# Nanobody variants against a helical patch of adenosylcobinamide kinase

A glutamate stood out on this site, projecting from a helix of bacterial adenosylcobinamide kinase with the nanobody's CDR2 loop gathered around it. A glutamine lay one turn back along the helix, and beyond it a tryptophan marked a largely hydrophobic patch facing CDR1. All structures and binding changes described here were computed rather than measured.

Target sequence: MELYIGGYAQGKQEYVRSKKSGQDVEIVPDLHLWFRQLLVEEAEIKATEIKAAAAKAAEVKAEQVVLTYCEEHPDCVLICDEIGNGIVPMDQTERAYRERLGRLLIELAKRADRVERIICGIGQRLK

Starting nanobody, 123 residues: EVQLVESGGGLVQPGGSLRLSCAASGFWFRIYSMYWVRQAPGKGLEWVSEIYARGIITKYADSVEGRFTISRDNAKNTLYLQMNSLRPEDTAVYYCAKRAEEFSSDPGDFDSRGQGTLVTVSS

Predicted complex (target, then binder):
Amino acid sequence: MELYIGGYAQGKQEYVRSKKSGQDVEIVPDLHLWFRQLLVEEAEIKATEIKAAAAKAAEVKAEQVVLTYCEEHPDCVLICDEIGNGIVPMDQTERAYRERLGRLLIELAKRADRVERIICGIGQRLK
Amino acid sequence: EVQLVESGGGLVQPGGSLRLSCAASGFWFRIYSMYWVRQAPGKGLEWVSEIYARGIITKYADSVEGRFTISRDNAKNTLYLQMNSLRPEDTAVYYCAKRAEEFSSDPGDFDSRGQGTLVTVSS
């Protein structure tokens, strides 16, 4: 699996699509948005009464959903915004999101065959 | 570009069933909550159902709860609506819609929809 990170509007998707042109790879274009949605869904499942069959699927943590996807798609390409830089948010939910995403990205970077940071459409290899 | 293509509409008698499909492309389908919305002749858009990204959480308008079932197949980029026990008041154009950027406080807010599929419930 490969991981491509960078700030908002740095041209990450265009960079990756150009680099992977003609290759049959699974591209995850917005990992940070997917992870945020997984956390929202996780929180709503905890807040509601869920039928027994759905409760089994709901016991899987958001991090594990992403890691399992990567195991099932070993050639996948992850594209993620850098969220953990700068001022710490005052809101508890946003702080938890940044912390959990940051920890997930550390684990993904350990597993990745390649890690790049995209700045102004230019890729910098980190791993 | 986002593309949503609805199909499966048609003419059906009261009490009948239809299954609508929505083929999604141009975006990463699995990260978005999806809607079904409908528009009856001469009326505004009515929210019908929502399914969350993993397909675990589903929500329905009171008028369709117990009769309609929303589902999704994230591997096939496809959204479904199973409509049972159809009534004349279910006659509408049905649209699938991609929810606007997540964390919007407005549950009816969406940023893309297809051209729709017509469902007519008449004897």
């Amino acid at each position: 699996m490969e991981l491509y990170i960078g700030g908002y509007a740095q041209g990450k998707q265009e960079y990756v699509r150009s680099k992977k042109s003609g290759q049959d790879v699974e591209i995850v274009p917005d990992l940070h948005l997917w992870f945020r949605q997984l956390l929202v869904e996780e929180a709503e499942i905890k807040a509601t009464e869920i039928k027994a069959a759905a409760a089994k699927a709901a016991e899987v943590k958001a991090e594990q959903v992403v890691l399992t996807y990567c195991e099932e798609h070993p050639d996948c390409v992850l594209i993620c915004d850098e969220i953990g830089n700068g001022i710490v948010p005052m809101d508890q939910t946003e702080r938890a999101y940044r912390e959990r995403l940051g920890r997930l990205l550390i684990e993904l970077a350990k597993r990745a065959d390649r890690v790049e940071r995209i700045i102004c459409g230019i890729g910098q290899r980190l791993k | 570009e986002v593309q949503l293509v609805e199909s499966g509409g048609g003419l059906v008698q009261p009490g009948g069933s239809l299954r609508l499909s929505c083929a999604a492309s141009g975006f990463w389908f699995r990260i978005y909550s999806m809607y079904w919305v409908r528009q009856a002749p001469g009326k505004g858009l009515e929210w019908v159902s929502e399914i969350y990204a993993r397909g675990i959480i589903t929500k329905y308008a009171d008028s369709v709860e117990g009769r309609f079932t929303i589902s999704r197949d994230n591997a096939k980029n496809t959204l479904y609506l199973q409509m049972n026990s159809l009534r004349p008041e279910d006659t509408a154009v049905y649209y699938c819609a991609k929810r606007a950027e997540e964390f919007s406080s407005d549950p009816g807010d969406f940023d893309s929809r297809g051209q729709g599929t017509l469902v007519t419930v008449s004897s």

Numbering runs sequentially along each chain and follows no antibody scheme. Each candidate was made from the incumbent, the best design up to that point, and compared with it.

## The CDR loops along the helix

The first candidate carried Y52S, in CDR2, and the edit was predicted to be tolerated. The binder's Tyr52 had rested against target Glu41 and Glu44, with a hydrogen bond to Glu44. Serine gave up Glu44 but stayed against Glu41 and hydrogen-bonded to it, while the binder's Arg54 reached target Val65. The new contacts may have offset the loss of the ring. With nothing gained overall, the starting design remained the incumbent.

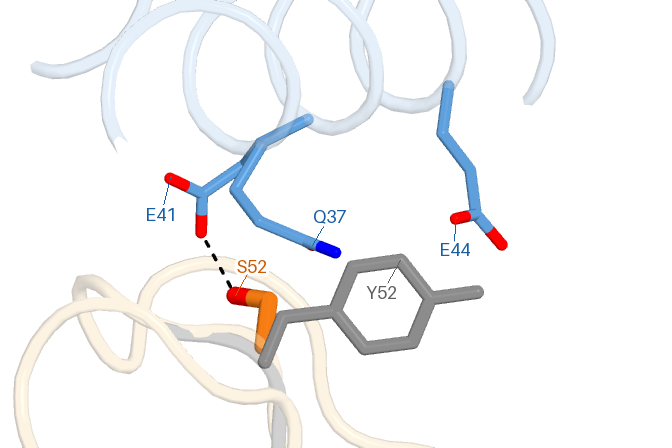
Y52S beside target Gln37, Glu41 and Glu44, with the old side chain in gray, the new one in orange and target residues in blue. Dashes in these pictures mark polar contacts in a single prediction; the text follows the consensus of the predictions, so the two can differ.

Pairing S33G in CDR1 with F103L in CDR3 left predicted affinity about the same. Glycine lost the hydrogen bond from the binder's Ser33 to target Gln37. Leucine lay against target Arg36, as phenylalanine had, and also touched Val40. Either hydrophobic side chain could apparently sit along the arginine, although the pairing might have hidden opposing effects. Neither edit was kept.

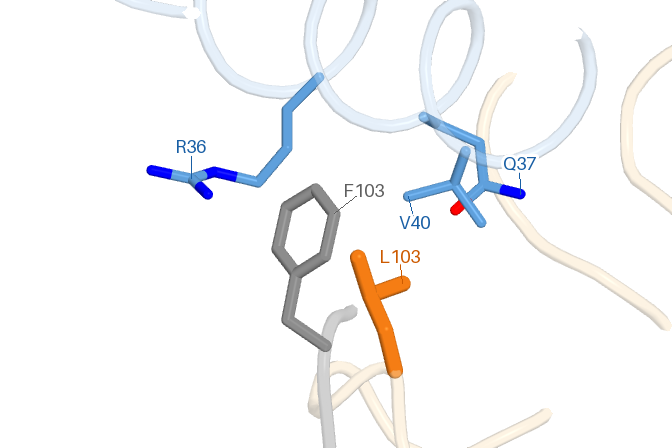
F103L with target Arg36, Gln37 and Val40.

## The hydrophobic patch, Gln37 and the CDR2 contacts

With W28M, in CDR1, the candidate scored about level with the incumbent. The binder's Trp28 had spread across target Val28 and Pro29, in a loop, and the helical residues Trp34 and Tyr69. Methionine retained only Val28 and Tyr69. That suggested the broad indole was worth no more here than a slimmer hydrophobic chain, but tryptophan stayed.

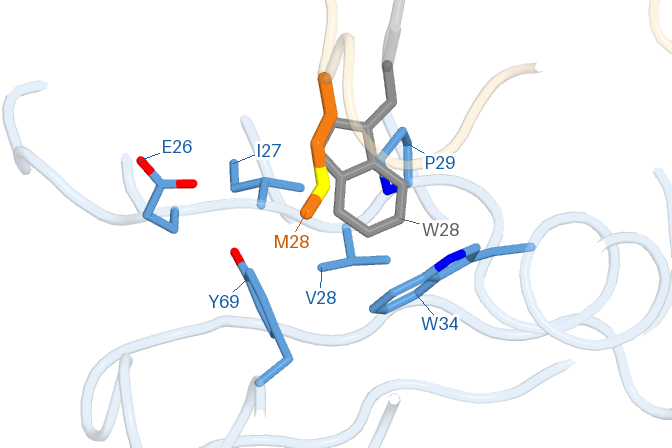
W28M among target Val28, Pro29, Trp34 and Tyr69.

S33G on its own made no appreciable difference to predicted binding. The hydrogen bond to target Gln37 disappeared again, and glycine made no lasting contact in its place. Serine's bond therefore seemed to contribute little, as often happens when a polar group can be satisfied nearly as well by water. The incumbent was unchanged.

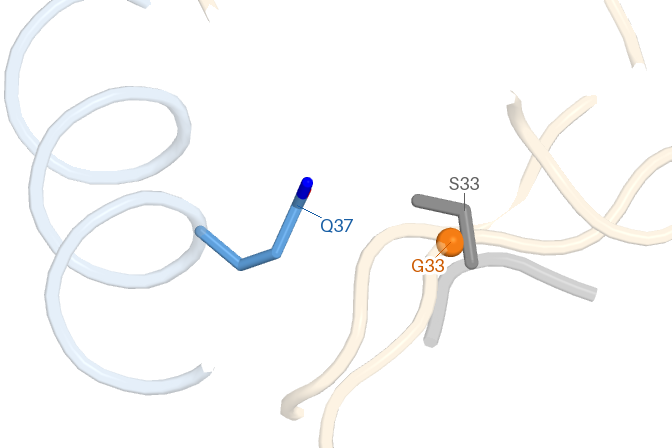
S33G opposite target Gln37.

The CDR2 edit I57L was predicted to be neutral. The binder's Ile57 had lain against target Glu41, Glu44 and Ile45, whereas leucine touched Glu44 and Ile50. Elsewhere, the binder's Arg54 gained contact with target Val65, and its Ser33 lost the bond to target Gln37. Moving the side chain's branch point appeared to exchange one set of contacts for a comparable set, and isoleucine was retained.

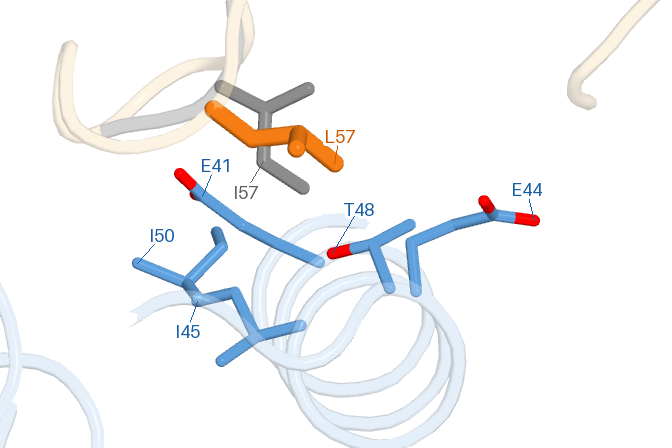
I57L with target Glu41, Glu44, Ile45 and Ile50.

Next came S33N, and predicted affinity increased. Asparagine hydrogen-bonded to target Gln37, as serine had, and the only other change was that the binder's Trp28 lost touch with target Tyr69. The contacts alone did not explain the gain. One possibility was that the longer amide, with separate donor and acceptor groups, met the glutamine at a better angle. This candidate became the incumbent.

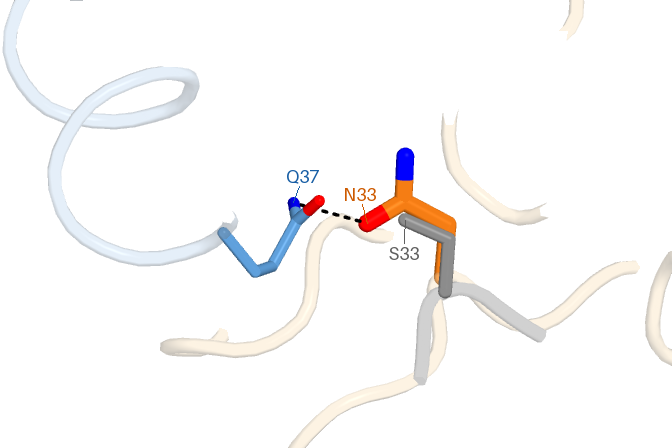
S33N opposite target Gln37.

Combining R30K in CDR1 with Y52H in CDR2 gave a far poorer predicted binder. In the incumbent, Arg30 had leaned on target Trp34 and Tyr69, and Tyr52 on target Glu41 and Glu44. The candidate could not be placed reliably on the target, so there were no new contacts to read. Serine had been tolerated at binder position 52, which argued against a strict need for tyrosine, but the loss could not be assigned to either edit. Both were dropped.

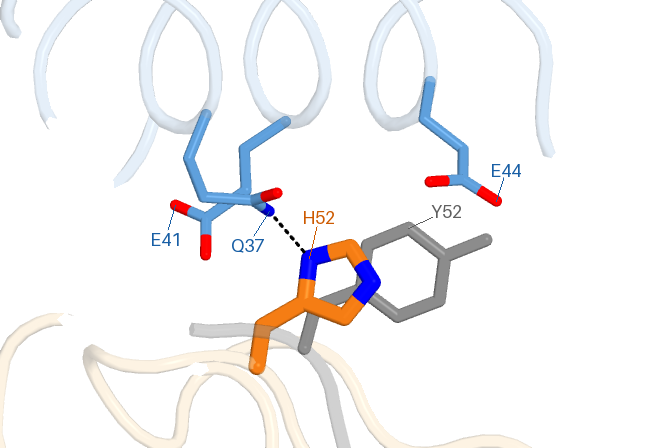
Y52H with target Gln37, Glu41 and Glu44.

A53S, in CDR2, left predicted binding essentially where it was. The binder's Ala53 had touched target Gln37 and made a backbone hydrogen bond to Glu41. Serine also bonded to Glu41 but no longer rested on Gln37, and the binder's Trp28 recovered its contact with target Tyr69. The added hydroxyl seemed to bring no net benefit, and the edit was not carried forward.

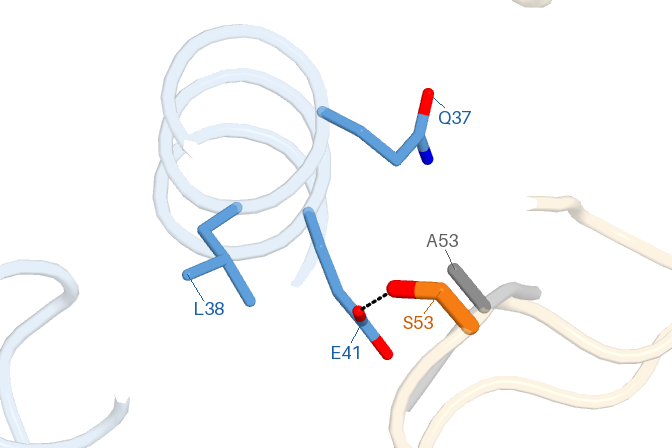
A53S with target Gln37, Leu38 and Glu41.

## CDR3 and CDR1 around target Leu33 and Trp34

The candidate carrying N33G and F103Q scored below the incumbent. Glycine lost the hydrogen bond to target Gln37, and glutamine found no stable partner where phenylalanine had lain against target Arg36. The binder's Ala53 also came away from Gln37, although its Arg54 gained target Val65. Since glycine had matched serine and asparagine had outscored it, removing Asn33 probably accounted for some of the decline. The share due to F103Q was not isolated, and neither edit was kept.

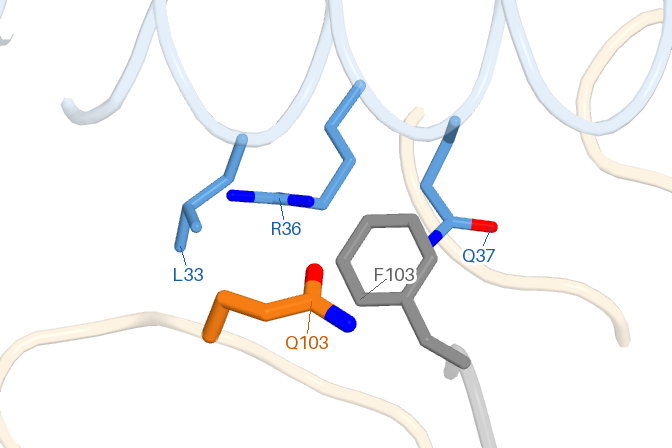
F103Q near target Leu33, Arg36 and Gln37, with the old binder laid onto the new pose.

With W28T, predicted affinity decreased sharply. The incumbent's Trp28 had covered target Val28, Pro29 and Trp34, while the threonine variant yielded no trustworthy model of the complex. Because methionine had been tolerated, losing the ring was unlikely to be the whole cause. Threonine may have been too short or too polar for this patch, and the edit was discarded.

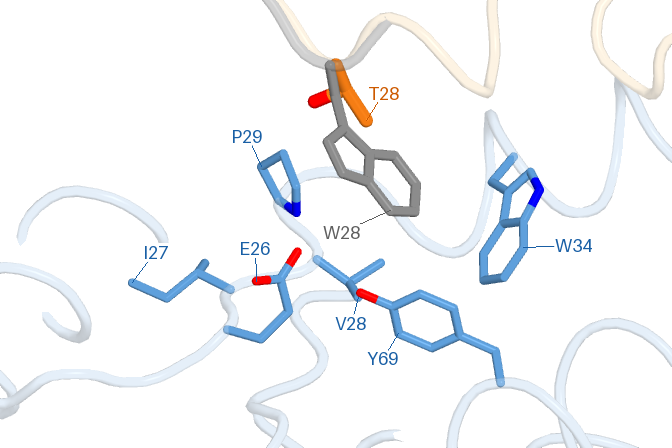
W28T near target Val28, Pro29, Trp34 and Tyr69, with the variant laid onto the earlier design's pose.

E102L, in CDR3, was predicted to be advantageous. The binder's Glu102 had only grazed target Leu33 and Gln37, whereas leucine settled against Leu33. The binder's Ile31 also came into contact with that target leucine, and its Phe103 with target Gln37. A carboxylate is costly to remove from water and offers little to a hydrocarbon neighbour, so replacing it plausibly let a small hydrophobic cluster close up. Leu102 joined Asn33 in the incumbent.

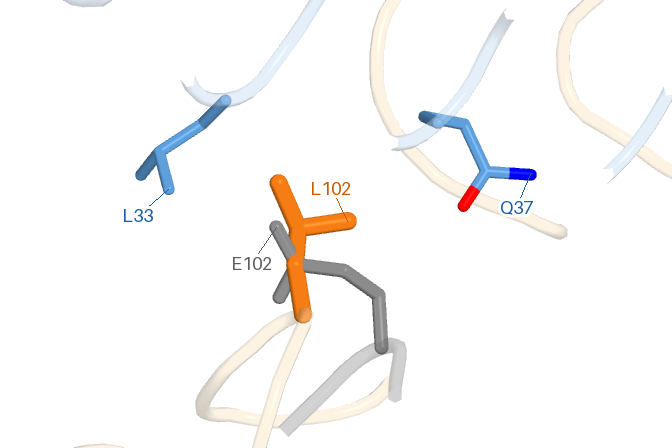
E102L with target Leu33 and Gln37.

The following candidate carried W28I and was a better predicted binder. Tryptophan had contacted target Val28, Pro29, Trp34 and Tyr69, while isoleucine sat against Glu26 and Val28. The rest of CDR1 adjusted with it. The binder's Arg30 left target Trp34 and Tyr69 for a salt bridge with Glu26, its Ile31 exchanged contact with target Leu33 for a backbone hydrogen bond to Gln37, and its Asn33 pressed against that same glutamine.

A compact hydrophobic side chain may have allowed the loop to seat more favorably. Isoleucine branches at the same carbon as threonine but is larger and has no hydroxyl, which pointed to nonpolar bulk as more important than branching alone. Ile28 was carried forward.

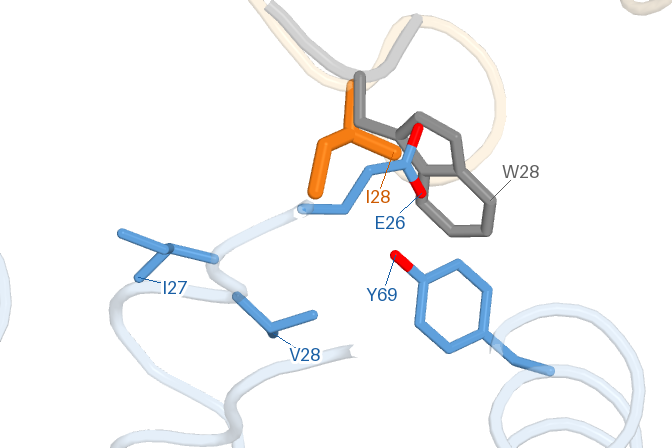
W28I near target Glu26, Ile27, Val28 and Tyr69, with the old binder laid onto the new pose.

## The Glu41 face and the CDR1 edge

Y52W was predicted to be tolerated, with no clear gain. Tryptophan kept tyrosine's contacts with target Glu41 and Glu44 and added Val40, but lost the hydrogen bond to Glu44. The binder's Arg30 regained target Tyr69, while its Asn33 eased away from target Gln37. As with serine at this position, the gains and losses seemed to balance, and Tyr52 stayed.

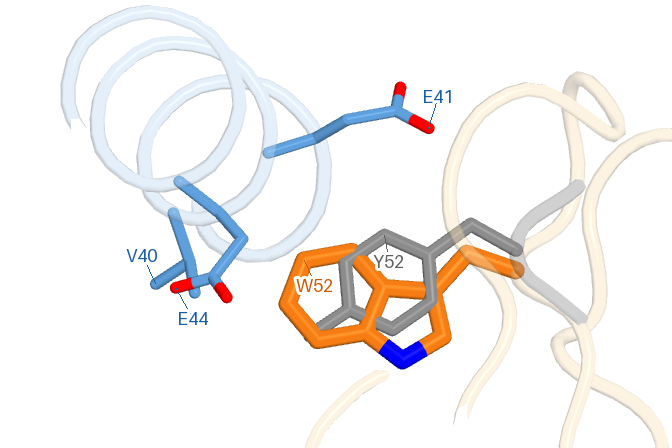
Y52W with target Val40, Glu41 and Glu44.

When R30S and A53V were made together, predicted binding was stronger. The binder's Arg30 had formed a salt bridge with target Glu26 and a hydrogen bond to His73; serine gave up both and merely brushed Trp34 and Tyr69. The binder's Ala53 had by then been only marginally in contact with target Gln37, whereas valine fitted against Gln37 and Leu38 and made a backbone hydrogen bond to Glu41.

Elsewhere on the binder, Ile28 reached target Tyr69, Arg54 reached target Leu38, and Asn33 recovered a hydrogen bond to target Gln37. The binder's Ile31 lost its backbone bond to that glutamine, and its Glu101 lost contact with target Leu33. Valine filling a space beside the helix was a plausible explanation, but neither edit was tested alone. Both entered the incumbent.

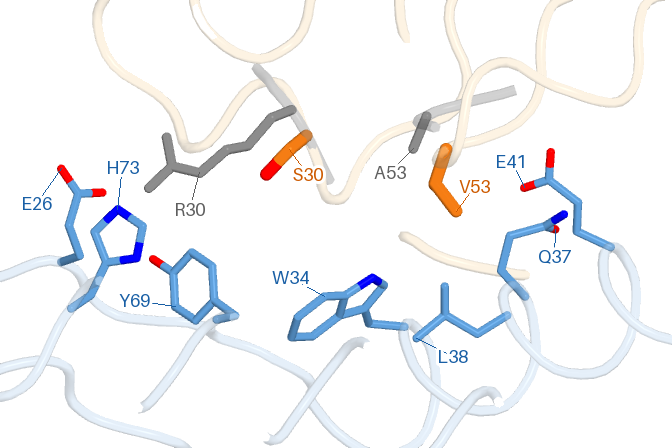
A53V and R30S with target Glu26, Trp34, Gln37, Leu38, Glu41, Tyr69 and His73.

I28W, which returned tryptophan to CDR1, was predicted to be damaging. Isoleucine had touched target Glu26, Val28 and Tyr69, and tryptophan lay across Val28, Pro29, Asp30 and Trp34. Target Gln37 gained a backbone hydrogen bond from the binder's Ile31 and a contact with its Leu102, but lost both the bond and the packing from Asn33. The binder's Tyr52 also lost its bond to target Glu44.

The large ring seemed to win its own contacts at the expense of others along the helix. With Arg30 already gone, the result also suggested that isoleucine's advantage did not depend on the earlier salt bridge. Ile28 was retained.

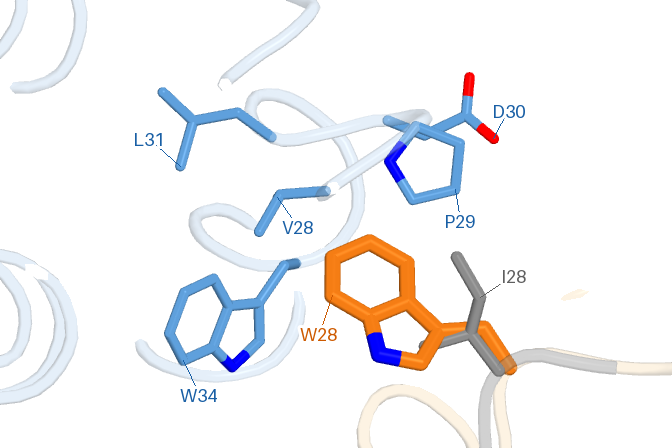
I28W near target Val28, Pro29, Asp30 and Trp34, with the old binder laid onto the new pose.

## The whole interface

The best design overall carried W28I, R30S, S33N, A53V and E102L. It was a far better predicted binder than the starting nanobody, and its interface was modelled with confidence.

Final sequence: EVQLVESGGGLVQPGGSLRLSCAASGFIFSIYNMYWVRQAPGKGLEWVSEIYVRGIITKYADSVEGRFTISRDNAKNTLYLQMNSLRPEDTAVYYCAKRAELFSSDPGDFDSRGQGTLVTVSS

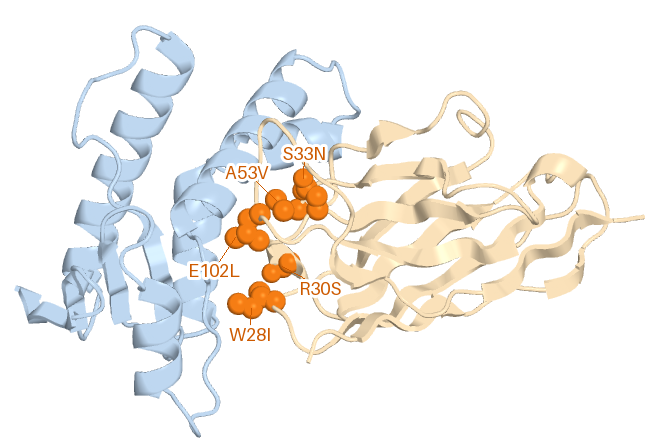
The whole final complex, with the target in pale blue, the binder in pale orange and the side chains that differ from the start as orange spheres.

The predictions favored a binder that held target Glu41 through backbone hydrogen bonds from CDR2, at Val53, Arg54, Ile56 and Ile57. Around these bonds, the same residues covered target Leu38, Ile45, Ala57 and Val65, while the binder's Tyr52 and Lys59 engaged target Glu44. Arg54, Ile56 and Lys59 were never edited, so their importance was inferred only from contacts. Binder position 52 accepted serine or tryptophan, and position 57 accepted leucine.

Elsewhere on the binder, the predictions favored asparagine at 33 to meet target Gln37, a compact hydrophobic residue at 28 against target Val28, and leucine over glutamate at 102 beside target Leu33. The binder's Ile31 covered target Trp34, and a hydrophobic side chain at 103 appeared to suit target Arg36 and Val40. Valine at 53 and serine at 30 were supported only as a pair. The choices to avoid were threonine or a return to tryptophan at 28, R30K together with Y52H, and N33G together with F103Q. On this target, how a side chain fitted with its neighbours seemed to matter more to predicted binding than how much surface it covered.